# Minibinder design against the Bacteroides acetyltransferase YdaF

Target, the putative ribosomal N-acetyltransferase YdaF (possibly one domain of it): MMSDIILRAPEPEDLEIMLAVENDPLLWEHSSENTGPYTRYQMKQYIAENTNDIFTDRQLRMMIELQDGRIAGMVDVFDFDVRNNKAEIGIVVLPEFRGRGIAKAAISRMEAHCFGFIGINQLYSYVRNDNVTARSVFDSCGFTEVAVLKSWIRRGNKYYDVCLYQKIAAL

Starting minibinder, 80 residues: MRLYHLFDKEKDKELLELLKDFLKETSFDFEEKSNSKKVRVYVEIKSREDIEEYKKVIKEFLERFGLTKDDLLGNTFAEI

Predicted starting complex, target first:
């Protein structure tokens, strides 16, 4: 099944693909946060220091591994706010693996972990208004578009509106 | 979720067997999967409380065998 996936923590062997993904300028166009490129040293430190405990790390990154061992992308929960019990969720699916339901599967699996195992009360994501595919994915995962933030991010000399998606854990 | 420990099949052979024997003394379910180069020992974690209990288990393991955190914790990962 092409949408059968494994979510696992980054391992040292993932360094090169993680660097390639993190330093791809096109991926920044989907994020509300404008982070700069990462060095090889910084990424090695991240992998080595990651405890895989969101209460320690305030974030949780999972590699999306296919059954044949290829990495299809990453799904992250970050900016975990322990006091208000909320976190941001983000996802990257590599171009060659898009259109196969992988993003929905990865988000759903991470959500189940966050809501069921960790006990986080809500997840949210910032999606460019013109990113129809990402908006459709979050909608299909049961997230609700709760706001449109005007001119929220800048890319080059243009500003883009961002839709805020939210999902609150069922009681 | 599962925590897992990653071992080099040849270099970490003794450490792997020590850990497996130790885990048999605990209440944690575990299983081994290997390929030609690596072995992964997966440990079932059913709750956040189990994470804290497992940290204690690993601390006891390291102390019993005179090992340091670098001998095991740098090769411990999660699967969800």
């Amino acid at each position: 099944m092409m949408s059968d996936i494994i979510l696992r923590a980054p391992e040292p062997e993932d360094l090169e693909i993680m660097l390639a993904v993190e330093n791809d300028p096109l991926l920044w166009e989907h994020s509300s946060e404008n982070t700069g490129p990462y060095t090889r040293y910084q990424m090695k430190q991240y992998i080595a220091e990651n405890t895989n405990d969101i209460f320690t790390d305030r974030q949780l990154r999972m590699m999306i591994e296919l059954q044949d061992g290829r990495i299809a992308g990453m799904v992250d929960v970050f900016d975990f706010d322990v006091r208000n019990n909320k976190a941001e969720i983000g996802i990257v699916v590599l171009p060659e693996f898009r259109g196969r339901g992988i993003a929905k599967a990865a988000i759903s699996r991470m959500e189940a972990h966050c809501f069921g195992f960790i006990g986080i009360n809500q997840l949210y994501s910032y999606v460019r208004n013109d990113n129809v595919t990402a908006r459709s994915v979050f909608d299909s995962c049961g997230f609700t578009e709760v706001a449109v933030l005007k001119s929220w991010i800048r890319r080059g000399n243009k500003y883009y509106d961002v839709c805020l998606y939210q999902k609150i854990a069922a009681l | 979720m599962r925590l897992y420990h990653l071992f080099d099949k040849e270099k970490d052979k003794e450490l792997l067997e020590l850990l497996k024997d130790f885990l048999k003394e605990t209440s944690f379910d575990f299983e081994e999967k290997s390929n030609s180069k690596k072995v992964r020992v997966y440990v079932e974690i059913k709750s956040r409380e189990d994470i804290e209990e497992y940290k204690k288990v690993i601390k006891e393991f390291l102390e019993r065998f005179g090992l340091t955190k670098d001998d095991l914790l740098g090769n411990t990962f999660a699967e969800i």

The binder's last strand pairs backbone to backbone with target L7 and A9, and its final residue, I80, lies against target L7, M62, M110 and H113. Other binder side chains reach target E11, a helical patch at H113 and F117, and the stretch from N52 to F55.

All structures and binding effects here are computed by a prediction model, not measured. Each variant adds its edits to the current lead, initially the starting design.

## The chain ends and the helical patch

The first variant combines M1A, K46R and I80V. M1 rests on target H113 and F117, K46 grazes F117, and I80 adds to its packing a backbone hydrogen bond with target R109. Placed in the current lead, these edits shift predicted binding unfavorably. A1 no longer reaches H113, while V80 keeps the L7 pairing but loses M110 and R109. Shorter side chains probably cover this patch less well.

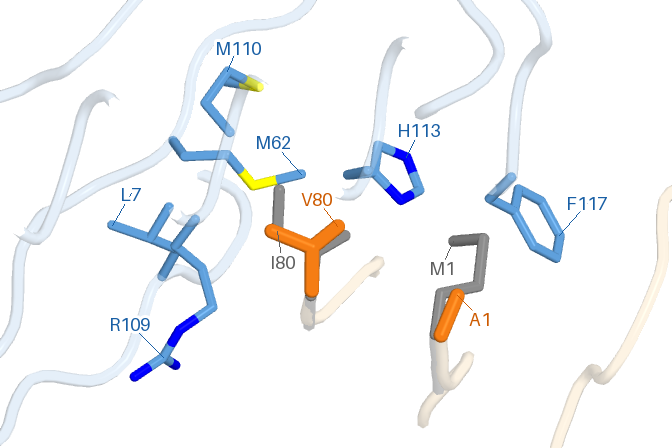
I80V and M1A near target M62, M110, H113 and F117, with old side chains gray, new ones orange and target residues blue. Here and below, any dashes link polar atoms that lie close in one sampled model; the description keeps to bonds found in a majority of the models.

Next come E31F, R48K and E79R. E31 has no lasting contact, R48 lies against target F55, and E79 touches target I6 and R8. The substitutions sharply reduce predicted affinity, and the lead stays. The model cannot place the binder with confidence, so new contacts are unknown. Repulsion between binder R79 and target R8 is one possible cause.

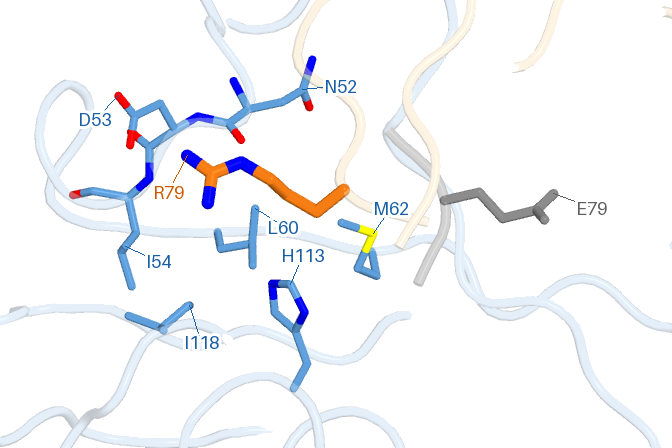
E79R, overlaid on the earlier pose, with target N52, D53, M62 and H113.

M1E, Y4I and K55R alter the methionine on the helical patch, a tyrosine hydrogen-bonded to target E11, and a lysine salt-bridged to target D53. Basically, they push predicted binding far downward, leaving no reliable pose. Isoleucine lacks the tyrosine's hydroxyl, and glutamate may suit target F117 poorly.

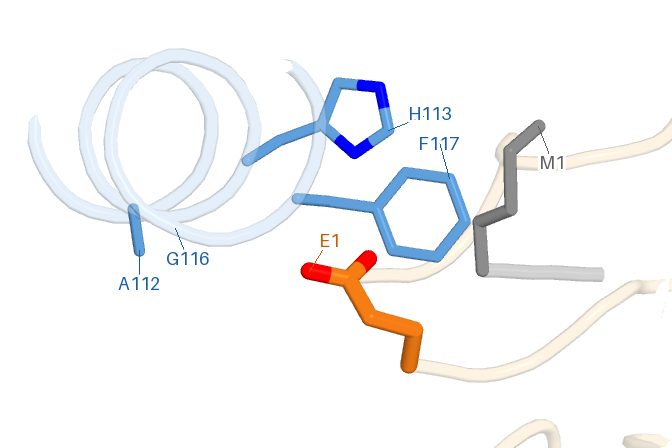
M1E beside target H113 and F117.

R2K, D71E and T76V follow. R2 and D71 make no consistent contact, and T76 only brushes target N52. For this variant, the model expects binding to hold, and the lead is unchanged. V76 forms a backbone hydrogen bond to N52, while K2 and E71 stay clear of the target. Conservative edits at the margins seem to matter little.

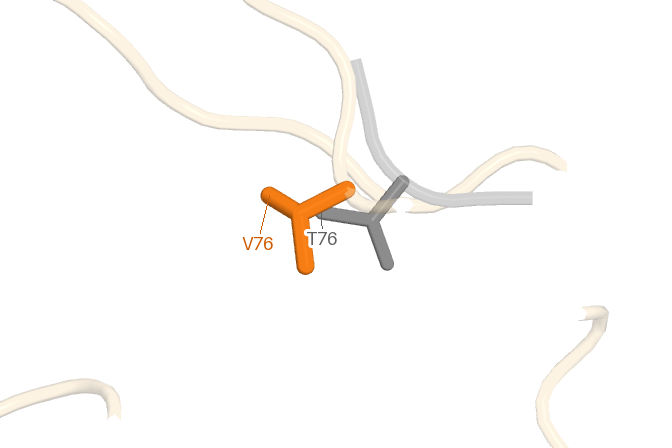
T76V, with no target residue close enough to draw.

## The paired strand and target E11

F77I, A78G and E79V rewrite the binder's last strand. F77 covers target A9 through P12, A78 pairs with A9 and touches N52, and E79 lies along target I6 and R8. In the current lead, they shift predicted binding very unfavorably, and no dependable pose emerges. Losing the aromatic ring and adding a flexible glycine could both undermine the pairing.

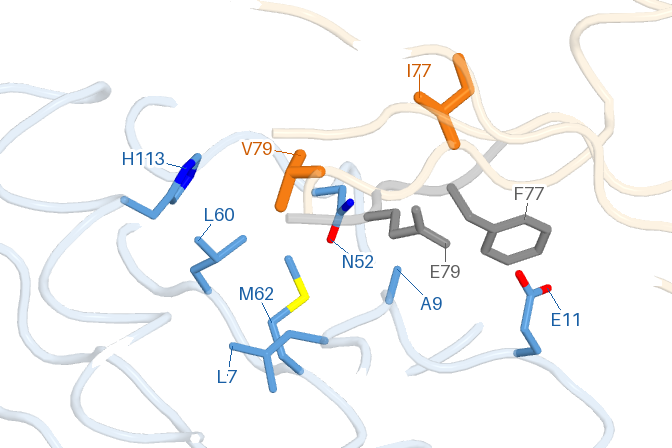
F77I and E79V with target L7, A9, E11 and N52.

The next variant carries R40Y, I45V and E79F. R40 forms a salt bridge with target E11, I45 leans on target F117, and E79 sits by target R8. These substitutions greatly reduce modelled affinity, and the binder's placement becomes uncertain. Two of them remove a charge near an oppositely charged target residue, which may explain the loss.

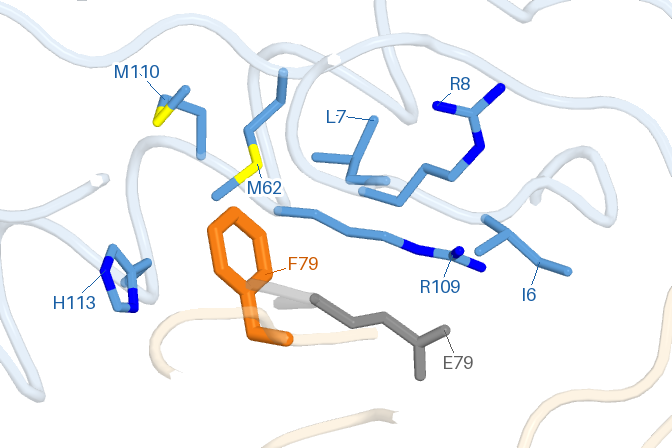
E79F near target I6, L7 and R8.

Y4L, R48Y and A78P replace residues touching target E11, F55 and A9, respectively. Basically, predicted binding drops steeply, with no trustworthy pose. Proline lacks the backbone NH used in strand pairing, making it a natural suspect, though Y4L also removes a hydrogen bond donor.

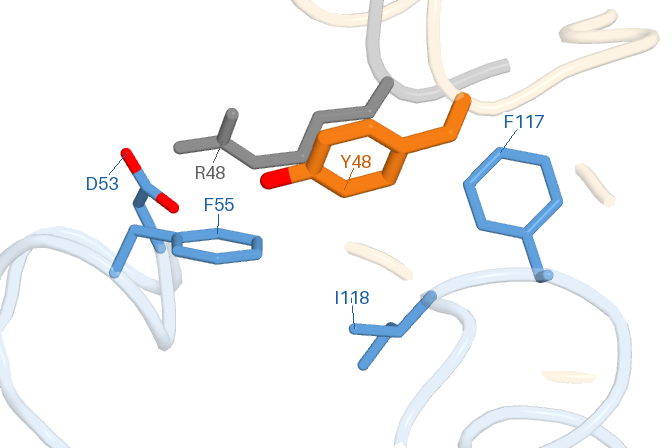
R48Y with target D53, F55 and F117.

Y4N, L6I and K46R come next. Y4 both packs and hydrogen-bonds at target E11, L6 skims that residue, and K46 skims target F117. The model expects binding to fall a long way and settles on no pose. Asparagine can donate a hydrogen bond but may be too short to stand in for tyrosine.

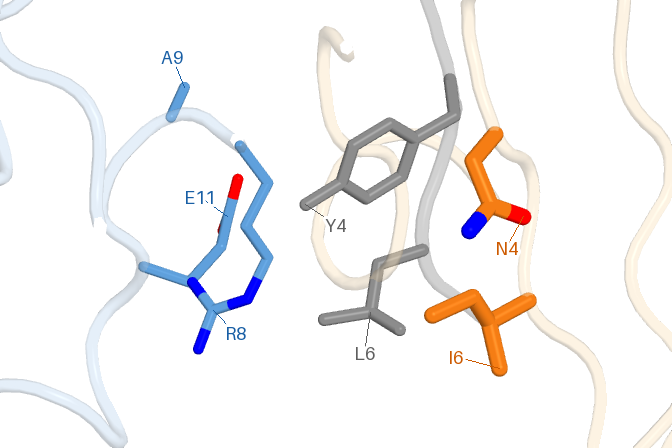
Y4N and L6I near target R8, A9 and E11.

## The C-terminal pocket and its approaches

S47Y, E79L and I80Y change a serine at the fringe of target F117, the acid beside target R8, and the isoleucine nestled among target L7, M62 and M110. Added to the current lead, they move predicted binding strongly in the unfavorable direction. The pose is unresolved, but tyrosine may be too bulky for the pocket, and position 79 again loses its charge.

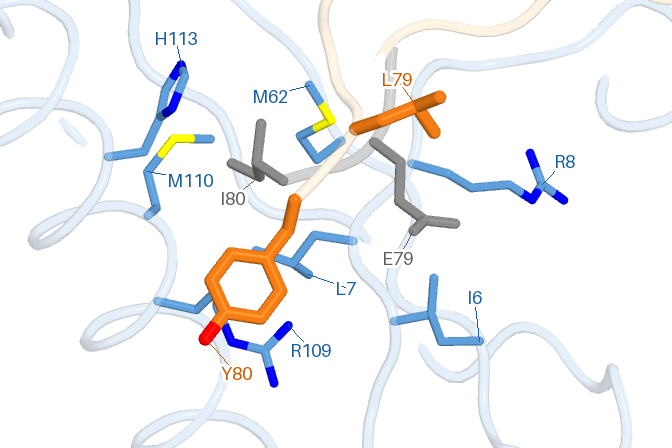
I80Y and E79L, overlaid on the earlier pose, with target L7, R8, M62 and M110.

K55L, F77I and A78R edit the partner of target D53, the ring over target P10 to P12, and the alanine paired with target A9. The substitutions cut predicted affinity heavily, and the model finds no convincing arrangement. Arginine may not fit where alanine does, although F77I could also be responsible.

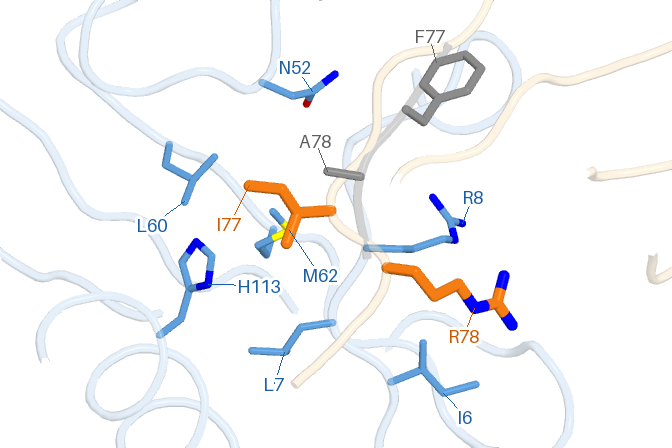
F77I and A78R, overlaid on the earlier pose, with target L7, R8, N52 and M62.

In K46H, F77I and E79W, the old residues lightly touch target F117, cover target A9 to P12, and meet target I6 and R8, respectively. Basically, these edits send computed binding far downward, again without a credible pose. The ring at 77 and the acid at 79 are likelier losses than the peripheral lysine.

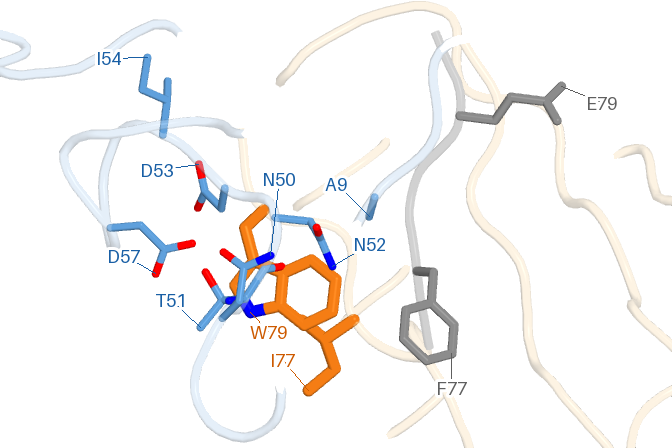
F77I and E79W, overlaid on the earlier pose, with target A9, T51, N52 and D53.

## Around the target's N-terminal segment

L6M, S34A and I51L follow. L6 just reaches target E11, S34 has no regular contact, and I51 rests on target F117. For these edits, the model expects binding to rise, and the variant becomes the current lead. M6 now packs against E11, and binder A78 gains a backbone hydrogen bond to target N52. Neither A34 nor L51 holds a contact. Methionine's longer reach may help, but no variant isolates it.

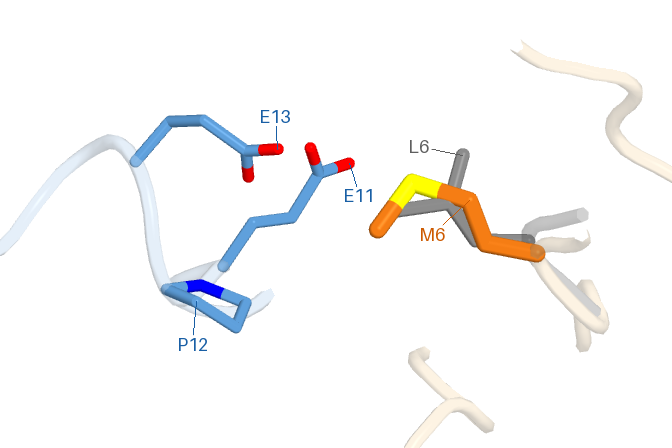
L6M beside target E11, P12 and E13.

K55N, F77M and A78G replace the lysine bridging to target D53, the ring on target A9 to P12, and the alanine bonded to target A9 and N52. Placed in the new lead, they shift predicted binding sharply for the worse, and the pose is no longer well defined. Methionine may be a poor substitute for a flat ring, and glycine may loosen the strand.

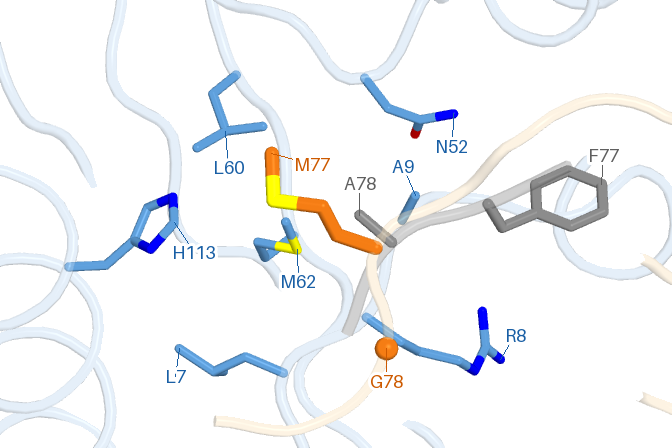
F77M and A78G, overlaid on the earlier pose, with target L7, R8, A9 and N52.

Next are H5N, N75G and E79D. H5 and N75 make no persistent contact, while E79 touches target I6 and R8. The substitutions enhance predicted affinity, and this variant becomes the current lead. D79 packs on R8 alone. Binder K38 gains a salt bridge with target E13, and binder K55 and K69 hydrogen-bond to the backbone of target T51 and A48. The K55 bridge to target D53 and the A78 bond to target N52 disappear. These scattered changes suggest a small repositioning that cannot be assigned to one edit. Unlike the earlier replacements at 79, aspartate keeps a negative charge near R8.

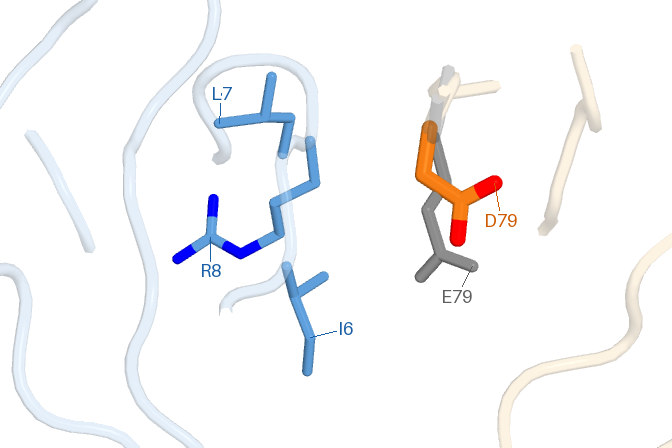
E79D with target I6, L7 and R8.

K38N, R40H and A78I alter the salt bridges to target E13 and E11 and the alanine paired with target A9. Basically, they drive predicted binding far downward, and the model loses the pose. Neither asparagine nor histidine offers a dependable positive charge, and isoleucine may crowd the strand.

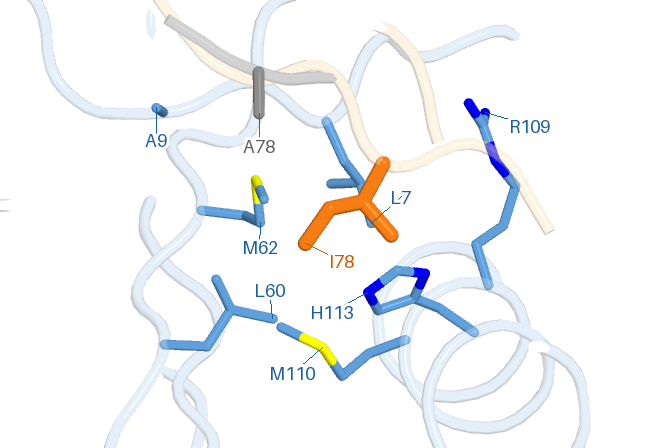
A78I, overlaid on the earlier pose, with target L7, A9 and M62.

## The N52 to F55 stretch and its neighbors

The next variant has R48D, L72I and F77I. In the current lead, R48 packs on target D53 and F55 and forms a salt bridge with D53. L72 has no stable contact, and F77 covers target P10 to P12. The model expects binding to fall steeply and gives no reliable placement. Binder D48 would plausibly repel D53, and the ring at 77 is missing again.

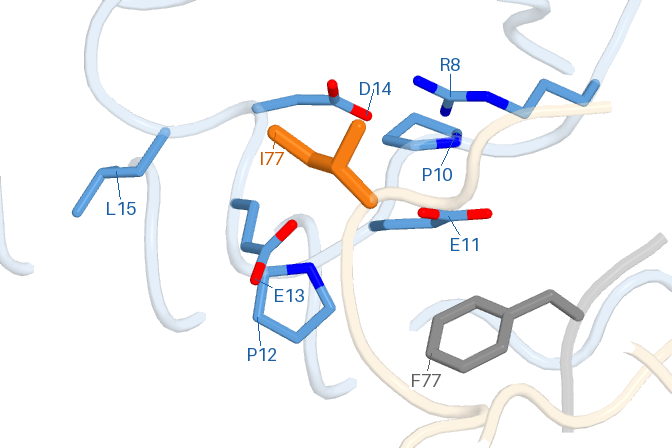
F77I, overlaid on the earlier pose, with target P10, E11 and P12.

L3F, M6G and S47F change a leucine against target N52, the methionine against target E11, and a serine grazing target F117. In the current lead, they shift predicted binding very unfavorably. F3 still packs on N52 and F47 only brushes F117, but G6 loses E11. Binder Y4 and R48 pick up packing on target R8 and F117, while R40 comes close to the like-charged R8 and K55 loses its bond to target T51. Glycine may both remove packing and destabilize the binder's first strand.

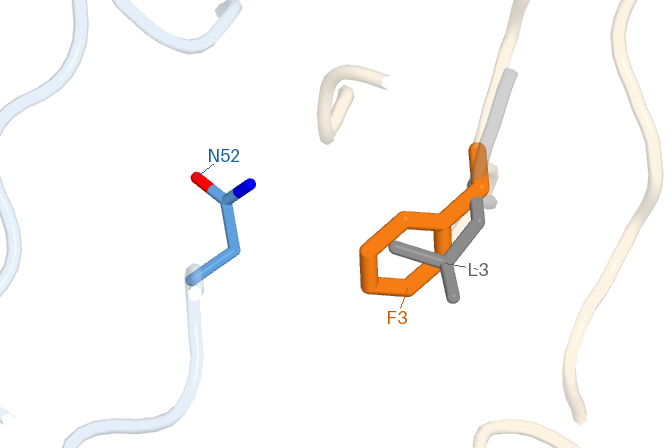
L3F beside target N52.

## What the target wants

The best design carries H5N, L6M, S34A, I51L, N75G and E79D. It is predicted to bind far better than the start, with a confidently modelled interface.

Final sequence: MRLYNMFDKEKDKELLELLKDFLKETSFDFEEKANSKKVRVYVEIKSREDLEEYKKVIKEFLERFGLTKDDLLGGTFADI

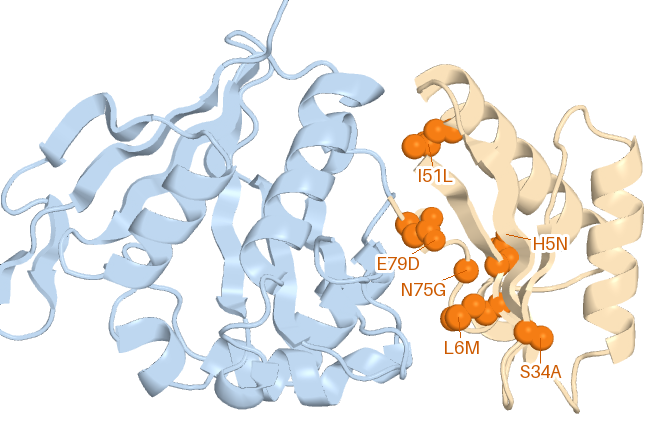
The final complex, with the target pale blue, the binder pale orange and side chains that differ from the start as orange spheres.

Because edits always come in groups, each preference is an inference. The predictions favor a binder strand paired with target L7 and A9. It carries phenylalanine at 77 over target P10 to P12, alanine at 78, an acid at 79 beside target R8, and isoleucine at 80 against target M62, M110 and H113.

Around target E11 and E13, they favor tyrosine at binder position 4, methionine at 6, and positive charges at 38 and 40. Hydrophobic M1 and I45 cover target F117, R48 meets target D53 and F55, and K55 and K69 reach the target backbone.

The predictions argue against losing the ring at 4 or 77, putting glycine, proline or bulk at 78, and using hydrophobic or positive residues at 79. They also disfavor resizing I80, shortening M1 or M6, and stripping the positive charges that face the target's acids.